# A nanobody on the strand of excinuclease ABC subunit C

The starting design is a nanobody that lies along a strand of its target, excinuclease ABC subunit C from Cytophagales. Nothing here was tested in the laboratory: structures and effects on binding are all model predictions.

Target sequence: MDTFTVYILYSPTIDKFYIGYTSNIEQRLHFHNDSDKNKIWTKRGQPWEVFFTIQGLHKSQALKIEKYIKRMKSKKHIQELPNNPKSVEELKVKFR

Starting nanobody: EVQLVESGGGLVQAGGSLRLSCVASGITLSGLTLAWYRQPPGNERDWVATIFRSSTNYADSVKGRFTVSRDNAKNTLYLQMNSLEPEDTATYYCWDGYHQIWGQGTLVTVSS

Predicted starting complex, target first:
């Protein structure tokens, strides 16, 4: 079974969060911070730091969790994710 | 290989202070989202405080009494606990939001 990670990055440069999913978080973070190869909007926000991850997911689970977090639309709600000890387990169960 | 190790717990009288430490090995704490949680006897683990960069957040029950901080040079997360109450009795855990791993915990007992 593939293992996927939902990740949330923060850019102090532009004060924004980026939400994505990947099967290789190290490679993906490297891409977002690569000034030459990154050609998407996240280039503007370099350097990116990992704010939060949810690991050990199936691909479909990761897609659904990523979409759910993107729907939050609030910087405050995203910032509060580490403060709710049950929310990650609830998401994993909900989108199992 | 990644480990978080808490220390600094013990027995203290109400009104007293303690400083907890969480030393990391196998990772660098700088830039990570880090938190303290606590598990009172017979209860579930509750959130205490979170630090990310220079931003800190606290549970209402500890706000004004506890301070979370980090020392990047020592790769250590701290929790300064002042004005301790018997209700603060718990095993305290540190947690990192990248690996979502826990330390083994350090017991704090506050006697009246």
């Amino acid at each position: 079974m593939d293992t996927f990670t939902v990740y949330i990055l923060y850019s102090p440069t532009i004060d924004k969060f980026y939400i994505g999913y990947t099967s290789n978080i190290e490679q993906r973070l490297h891409f977002h911070n690569d000034s030459d190869k990154n050609k998407i909007w996240t280039k503007r926000g370099q350097p990116w730091e990992v704010f939060f991850t949810i690991q050990g997911l199936h691909k479909s689970q990761a897609l659904k969790i990523e979409k759910y977090i993107k729907r939050m639309k609030s910087k405050k709600h995203i910032q509060e994710l580490p403060n709710n000890p049950k929310s990650v387990e609830e998401l994993k169960v909900k989108f199992r | 290989e990644v480990q978080l190790v808490e220390s600094g717990g013990g027995l203290v009288q109400a009104g007293g202070s303690l400083r907890l430490s969480c030393v990391a090995s196998g990772i660098t704490l700088s830039g990570l989202t880090l938190a303290w949680y606590r598990q009172p006897p017979g209860n579930e683990r509750d959130w205490v405080a979170t630090i990310f960069r220079s931003s800190t957040n606290y549970a209402d029950s500890v706000k004004g009494r506890f301070t979370v901080s980090r020392d990047n040079a020592k790769n250590t997360l701290y929790l300064q606990m002042n004005s301790l109450e018997p209700e603060d009795t718990a095993t305290y855990y540190c947690w990192d939001g990248y690996h979502q791993i826990w330390g083994q915990g350090t017991l704090v007992t506050v006697s009246s």

Both chains are numbered sequentially, without an antibody scheme. The binder's CDR3 pairs backbone to backbone with target T53, CDR2 covers target Y10, and CDR1 meets target F51. In the framework, binder W95 packs on target F52 and P82, Y37 and W47 meet target residues 82 to 85, and E44 forms a salt bridge with target K86.

Mutations are always in the binder. Each candidate is made from, and compared with, the template, the best design so far.

## CDR2 and CDR3 along the strand

Binder F52 packs on target Y10 and F51, G97 pairs with the target's T53 backbone, and Y98 lies on target I25, V50 and T53. What does F52->H + G97->F + Y98->V do?

Prediction: It ranks worse, with no reliable placement on the target. Lost aromatic packing and crowding at 97 are both plausible causes.

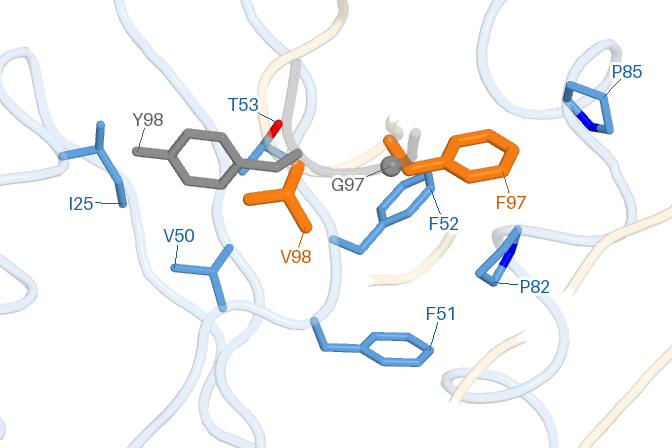
Y98->V and G97->F near target I25, V50 and T53, with old side chains gray, new ones orange and target residues blue. In every panel, a dashed line is a polar contact in that particular model; some don't hold up in repeat predictions, and the text doesn't count them.

Binder N57 only grazes target N83. What if it changes along with the packing F52 and backbone-paired G97, in F52->K + N57->D + G97->P?

Prediction: The candidate ranks far worse and finds no definite pose. Proline lacks a backbone NH, which may disrupt strand pairing.

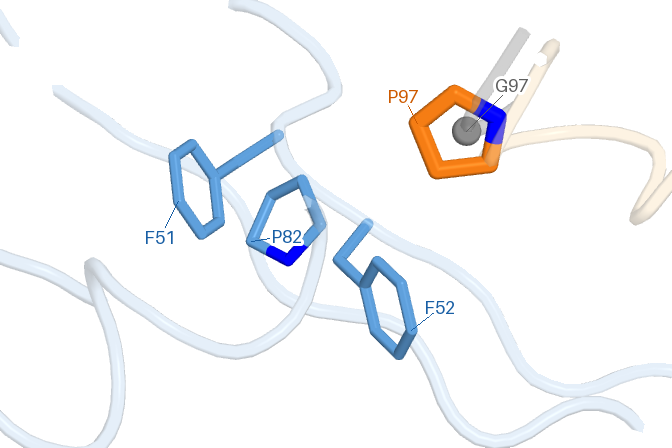
G97->P beside target F51, F52 and P82.

Binder T50 hydrogen-bonds to target N83. How does T50->S + F52->S + G97->I fare?

Prediction: Far worse, with its position uncertain. Serine keeps a hydroxyl at 50, so the lost ring or branched isoleucine seems likelier to be responsible.

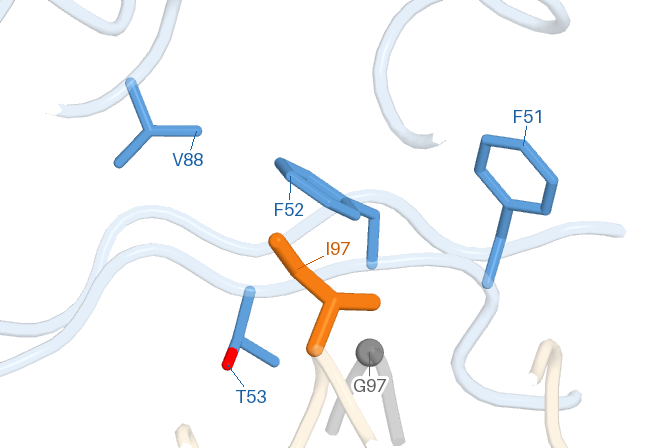
G97->I, overlaid on the template's pose, near target F51, F52 and T53.

Binder Y98 also hydrogen-bonds through its backbone to target T53 and Q55. What follows from F52->L + N57->Y + Y98->S, which replaces both strand-facing rings?

Prediction: No convincing complex emerges, and it ranks far worse. G97 is intact, so lost ring packing may be harmful enough.

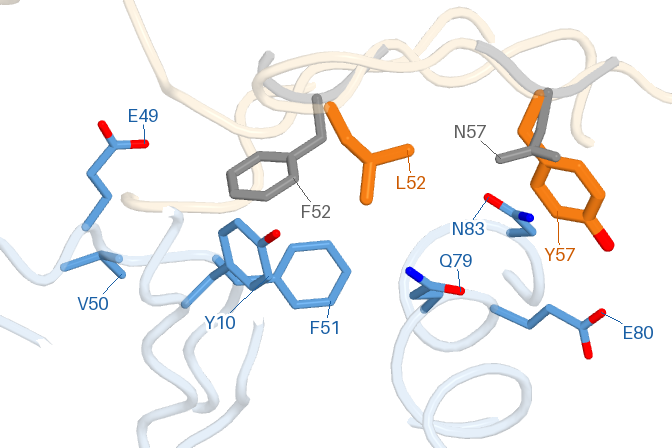
F52->L and N57->Y, overlaid on the template's pose, near target Y10, F51 and N83.

Next to binder F52, R53 packs on target Y10 and P12 and forms a salt bridge with E49. What about F52->Q + R53->Y?

Prediction: This ranks far worse, without a settled pose. Glutamine offers less nonpolar surface, and tyrosine cannot replace the charge.

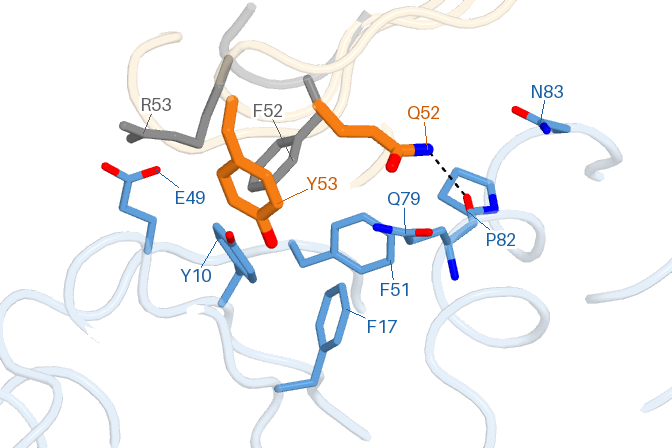
R53->Y and F52->Q near target Y10, E49 and F51.

## CDR1 and the rim

Binder G31 brushes target E49 and V50, close to the patch under binder F52. Where does G31->H + F52->K rank?

Prediction: Far worse, and the docking is unresolved. Lysine probably suits the aromatic patch poorly, though histidine may contribute.

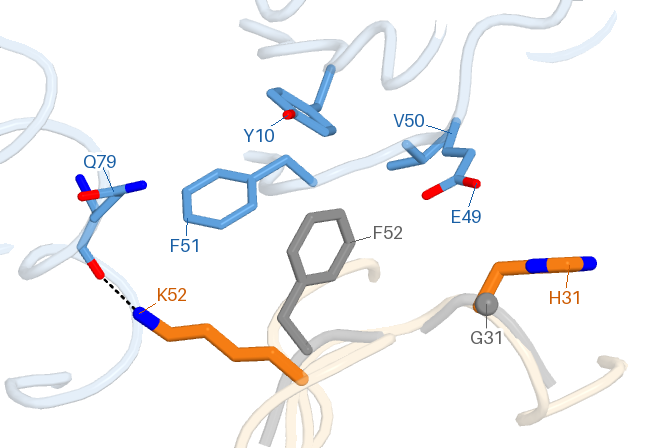
F52->K and G31->H near target Y10, E49 and V50.

Binder T33 hydrogen-bonds to the target's F51 backbone and packs on F51 and P82, while S55 has no lasting contact and N57 hardly any. What does T33->S + S55->T + N57->H do?

Prediction: It ranks worse and lacks a dependable pose. Serine keeps the hydroxyl but drops a methyl group that may matter for packing.

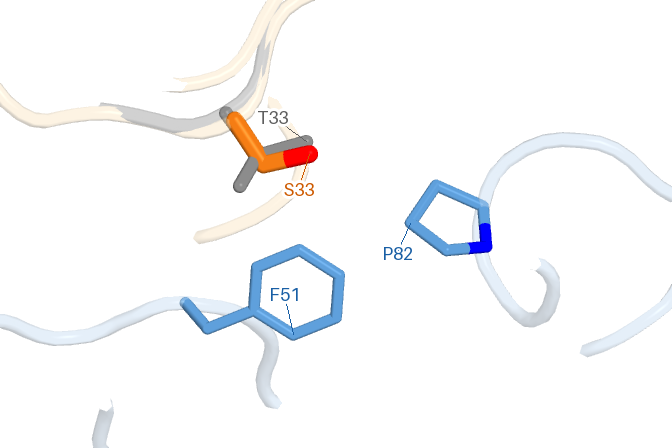
T33->S beside target F51 and P82.

Binder H99 skims target Q55, much as G31 skims target E49 and V50. What comes of G31->T + H99->E?

Prediction: The candidate ranks better and becomes the template. Both new residues still touch only lightly, while binder Q100 gains packing on target F52. The contacts do not clearly explain the improvement.

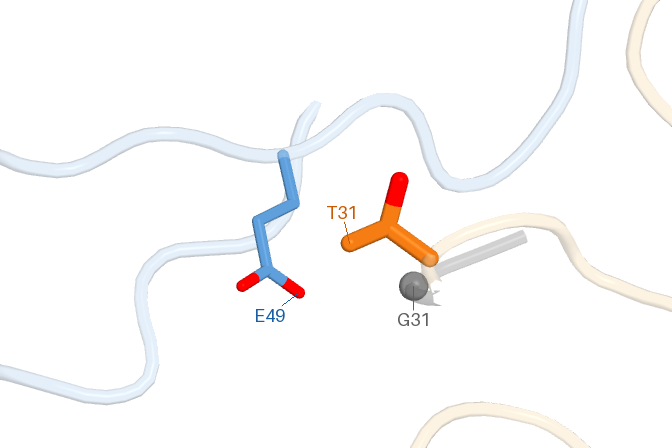
G31->T beside target E49.

## The aromatic patch and its neighbours

Binder R53 now packs on target E49 as well as pairing with its charge, and G97 still meets target T53. How does R53->W + G97->M compare?

Prediction: It ranks far worse, with no trustworthy placement. Tryptophan cannot form the salt bridge, and methionine may crowd the strand.

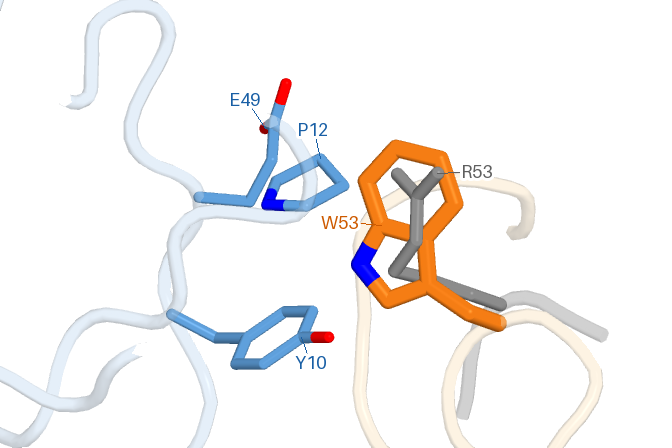
R53->W near target Y10, P12 and E49.

What happens with T33->E + R53->K, at the residues that hold the target's F51 backbone and E49?

Prediction: The pose becomes uncertain and the candidate ranks far worse. Lysine retains the charge, but glutamate probably brings an unwelcome acid against a nonpolar surface.

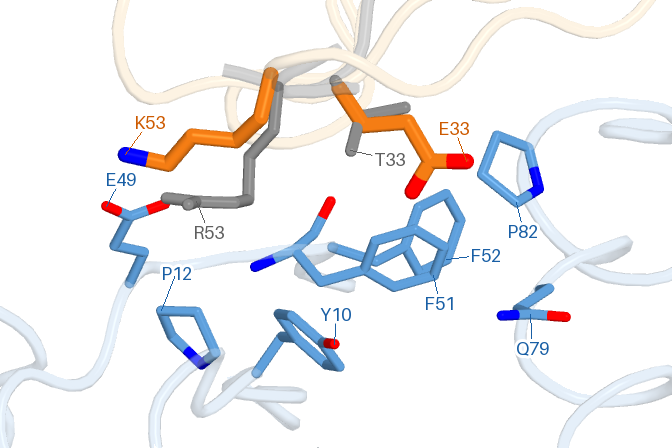
T33->E and R53->K, overlaid on the template's pose, near target E49, F51 and P82.

S55->R + G97->L changes one residue with no steady partner and one paired with target T53. What is the effect?

Prediction: It too ranks far worse, without a clear pose. Since position 55 sits clear of the target, leucine's bulk is the stronger suspect.

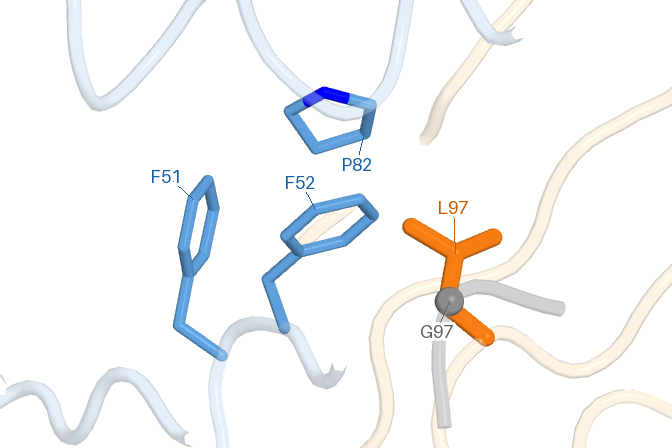
G97->L near target F51, F52 and P82.

Binder Q100 packs on target F52 and hydrogen-bonds to the T53 backbone. What if it changes with the CDR2 pair covering target Y10, in F52->L + R53->N + Q100->E?

Prediction: Far worse, with no firm placement. A ring, a positive charge and a hydrogen-bond donor disappear together, and any could matter.

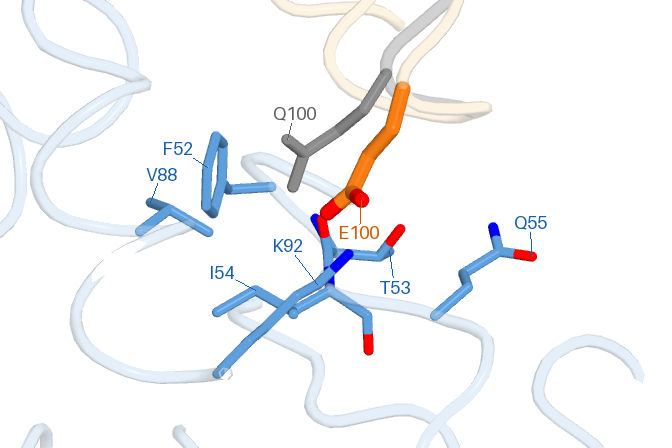
Q100->E, overlaid on the template's pose, near target F52, T53 and Q55.

How does T33->V + R53->S affect the hold on the target's F51 backbone and the Y10, P12 and E49 patch?

Prediction: The candidate ranks far worse, although it keeps a pose. Valine packs on target F51 and P82 but makes no hydrogen bond, and serine scarcely reaches target E49. Binder F52 gains packing on target V50, apparently too little to offset those losses.

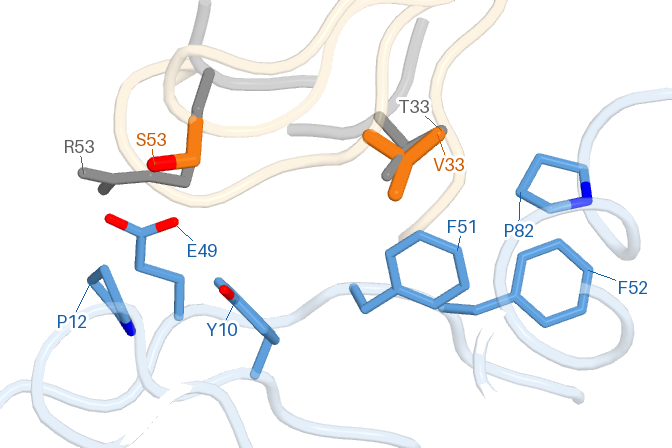
T33->V and R53->S near target E49, F51 and P82.

Binder T33 and F52 both contact target F51. What does T33->P + F52->H give?

Prediction: An ill-defined complex that ranks far worse. Proline removes the hydroxyl, and histidine's smaller, more polar ring may pack less well.

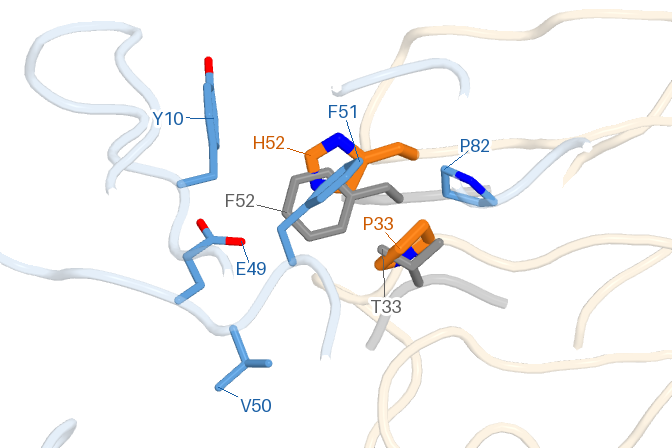
F52->H and T33->P near target Y10, F51 and P82.

## CDR3 beside target T53

Binder G97 and Q100 both bond to the target's T53 backbone, while binder F52 rests on target Y10 and F51. How does F52->Y + G97->R + Q100->S fare?

Prediction: It ranks far worse and cannot be placed reliably. Tyrosine is a mild change, so the long arginine or short serine seems more likely at fault.

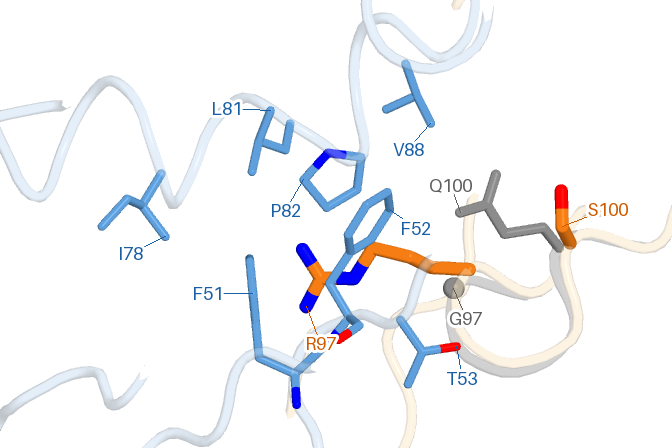
G97->R and Q100->S, overlaid on the template's pose, near target F52, T53 and P82.

Binder N57 has no steady contact in this template, and Q100 touches target F52 and T53. What results from N57->T + Q100->H?

Prediction: This ranks better, and both mutations carry forward. Histidine keeps the bond to the target's T53 backbone and packs on target F52 and V88, while threonine grazes target N83. The ring's wider packing may explain the gain, though neither mutation is tried alone.

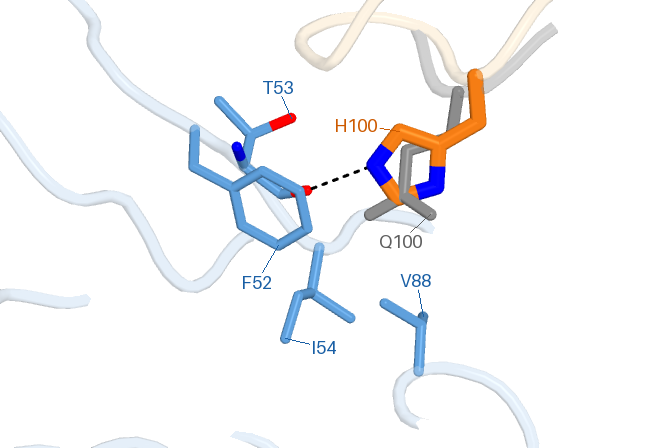
Q100->H near target F52, T53 and V88.

Binder T33 holds target F51 and P82, T57 brushes target N83, and Y98 covers target I25, V50 and T53. What about T33->S + T57->H + Y98->R?

Prediction: It ranks far worse, with no stable placement. S33 and H57 appeared together in an earlier setback, and arginine probably fits the nonpolar patch poorly.

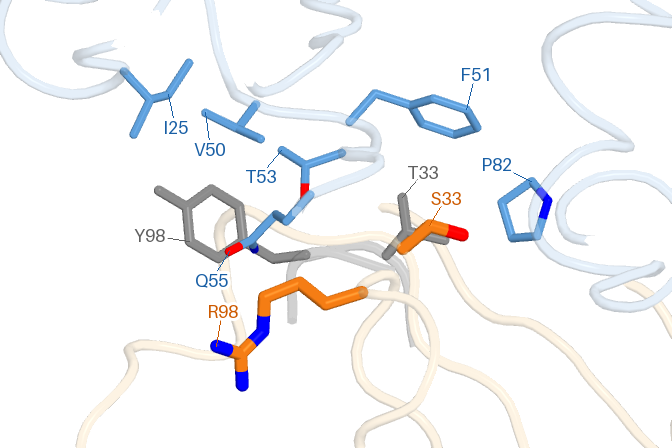
Y98->R and T33->S near target I25, V50 and F51.

Binder S54 has no regular partner, G97 pairs with target T53, and E99 just reaches target Q55. Where does S54->E + G97->A + E99->R rank?

Prediction: Better, making it the template. Alanine preserves the pairing, adds a hydrogen bond from its backbone to target T53 and packs on target F52. Arginine forms a salt bridge with target E26, while E54 stays free. Binder H100 gains a hydrogen bond to target T53 and packing on Q55.

Binder Y37 loses a bond to the target's N84 backbone, and the packing of binder R53 on target E49 and binder Y98 on target T53 lapses. A methyl group seems to fit where larger groups may not, but the salt bridge could equally drive the gain.

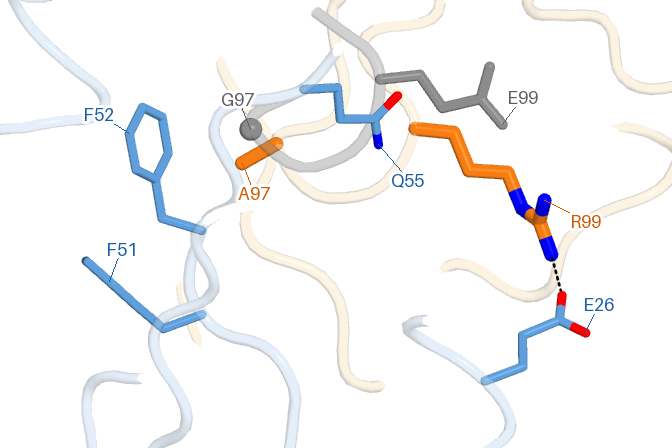
G97->A and E99->R near target E26, F52 and Q55.

## The whole interface

The best design carries G31->T + S54->E + N57->T + G97->A + H99->R + Q100->H. It ranks far better than the start, with a confidently predicted interface.

Final nanobody: EVQLVESGGGLVQAGGSLRLSCVASGITLSTLTLAWYRQPPGNERDWVATIFRESTTYADSVKGRFTVSRDNAKNTLYLQMNSLEPEDTATYYCWDAYRHIWGQGTLVTVSS

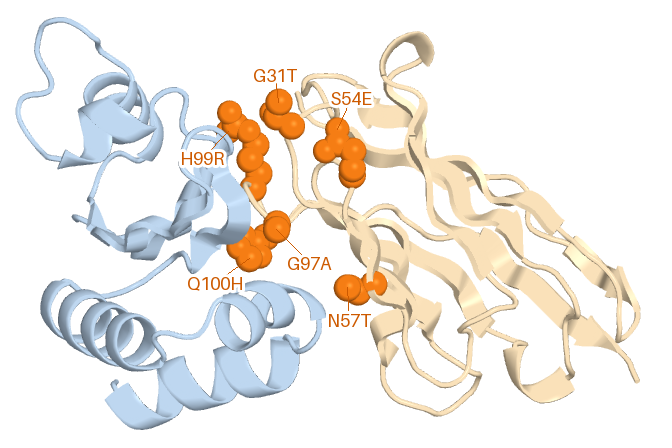
The final complex, with the target pale blue, the binder pale orange and side chains that differ from the start as orange spheres.

The predictions favor a binder that pairs with the target's strand at T53 and covers the nonpolar surfaces alongside it. That suggests alanine or glycine at binder 97, tyrosine at 98 against target I25 and V50, and phenylalanine at 52 against target Y10 and F51. Threonine at binder 33 supplies both a hydrogen bond and packing, and histidine at 100 bonds to target T53.

At the edges, they favor arginines at binder 53 and 99, facing target E49 and E26, and accommodate threonines at 31 and 57. Binder Y37, E44, W47 and W95 also carry the interface, but are never varied.

The changes to avoid are bulk or proline at binder 97, loss of the rings at 52 and 98, and replacement of T33 or R53. Because mutations always come in groups, each of these preferences remains an inference.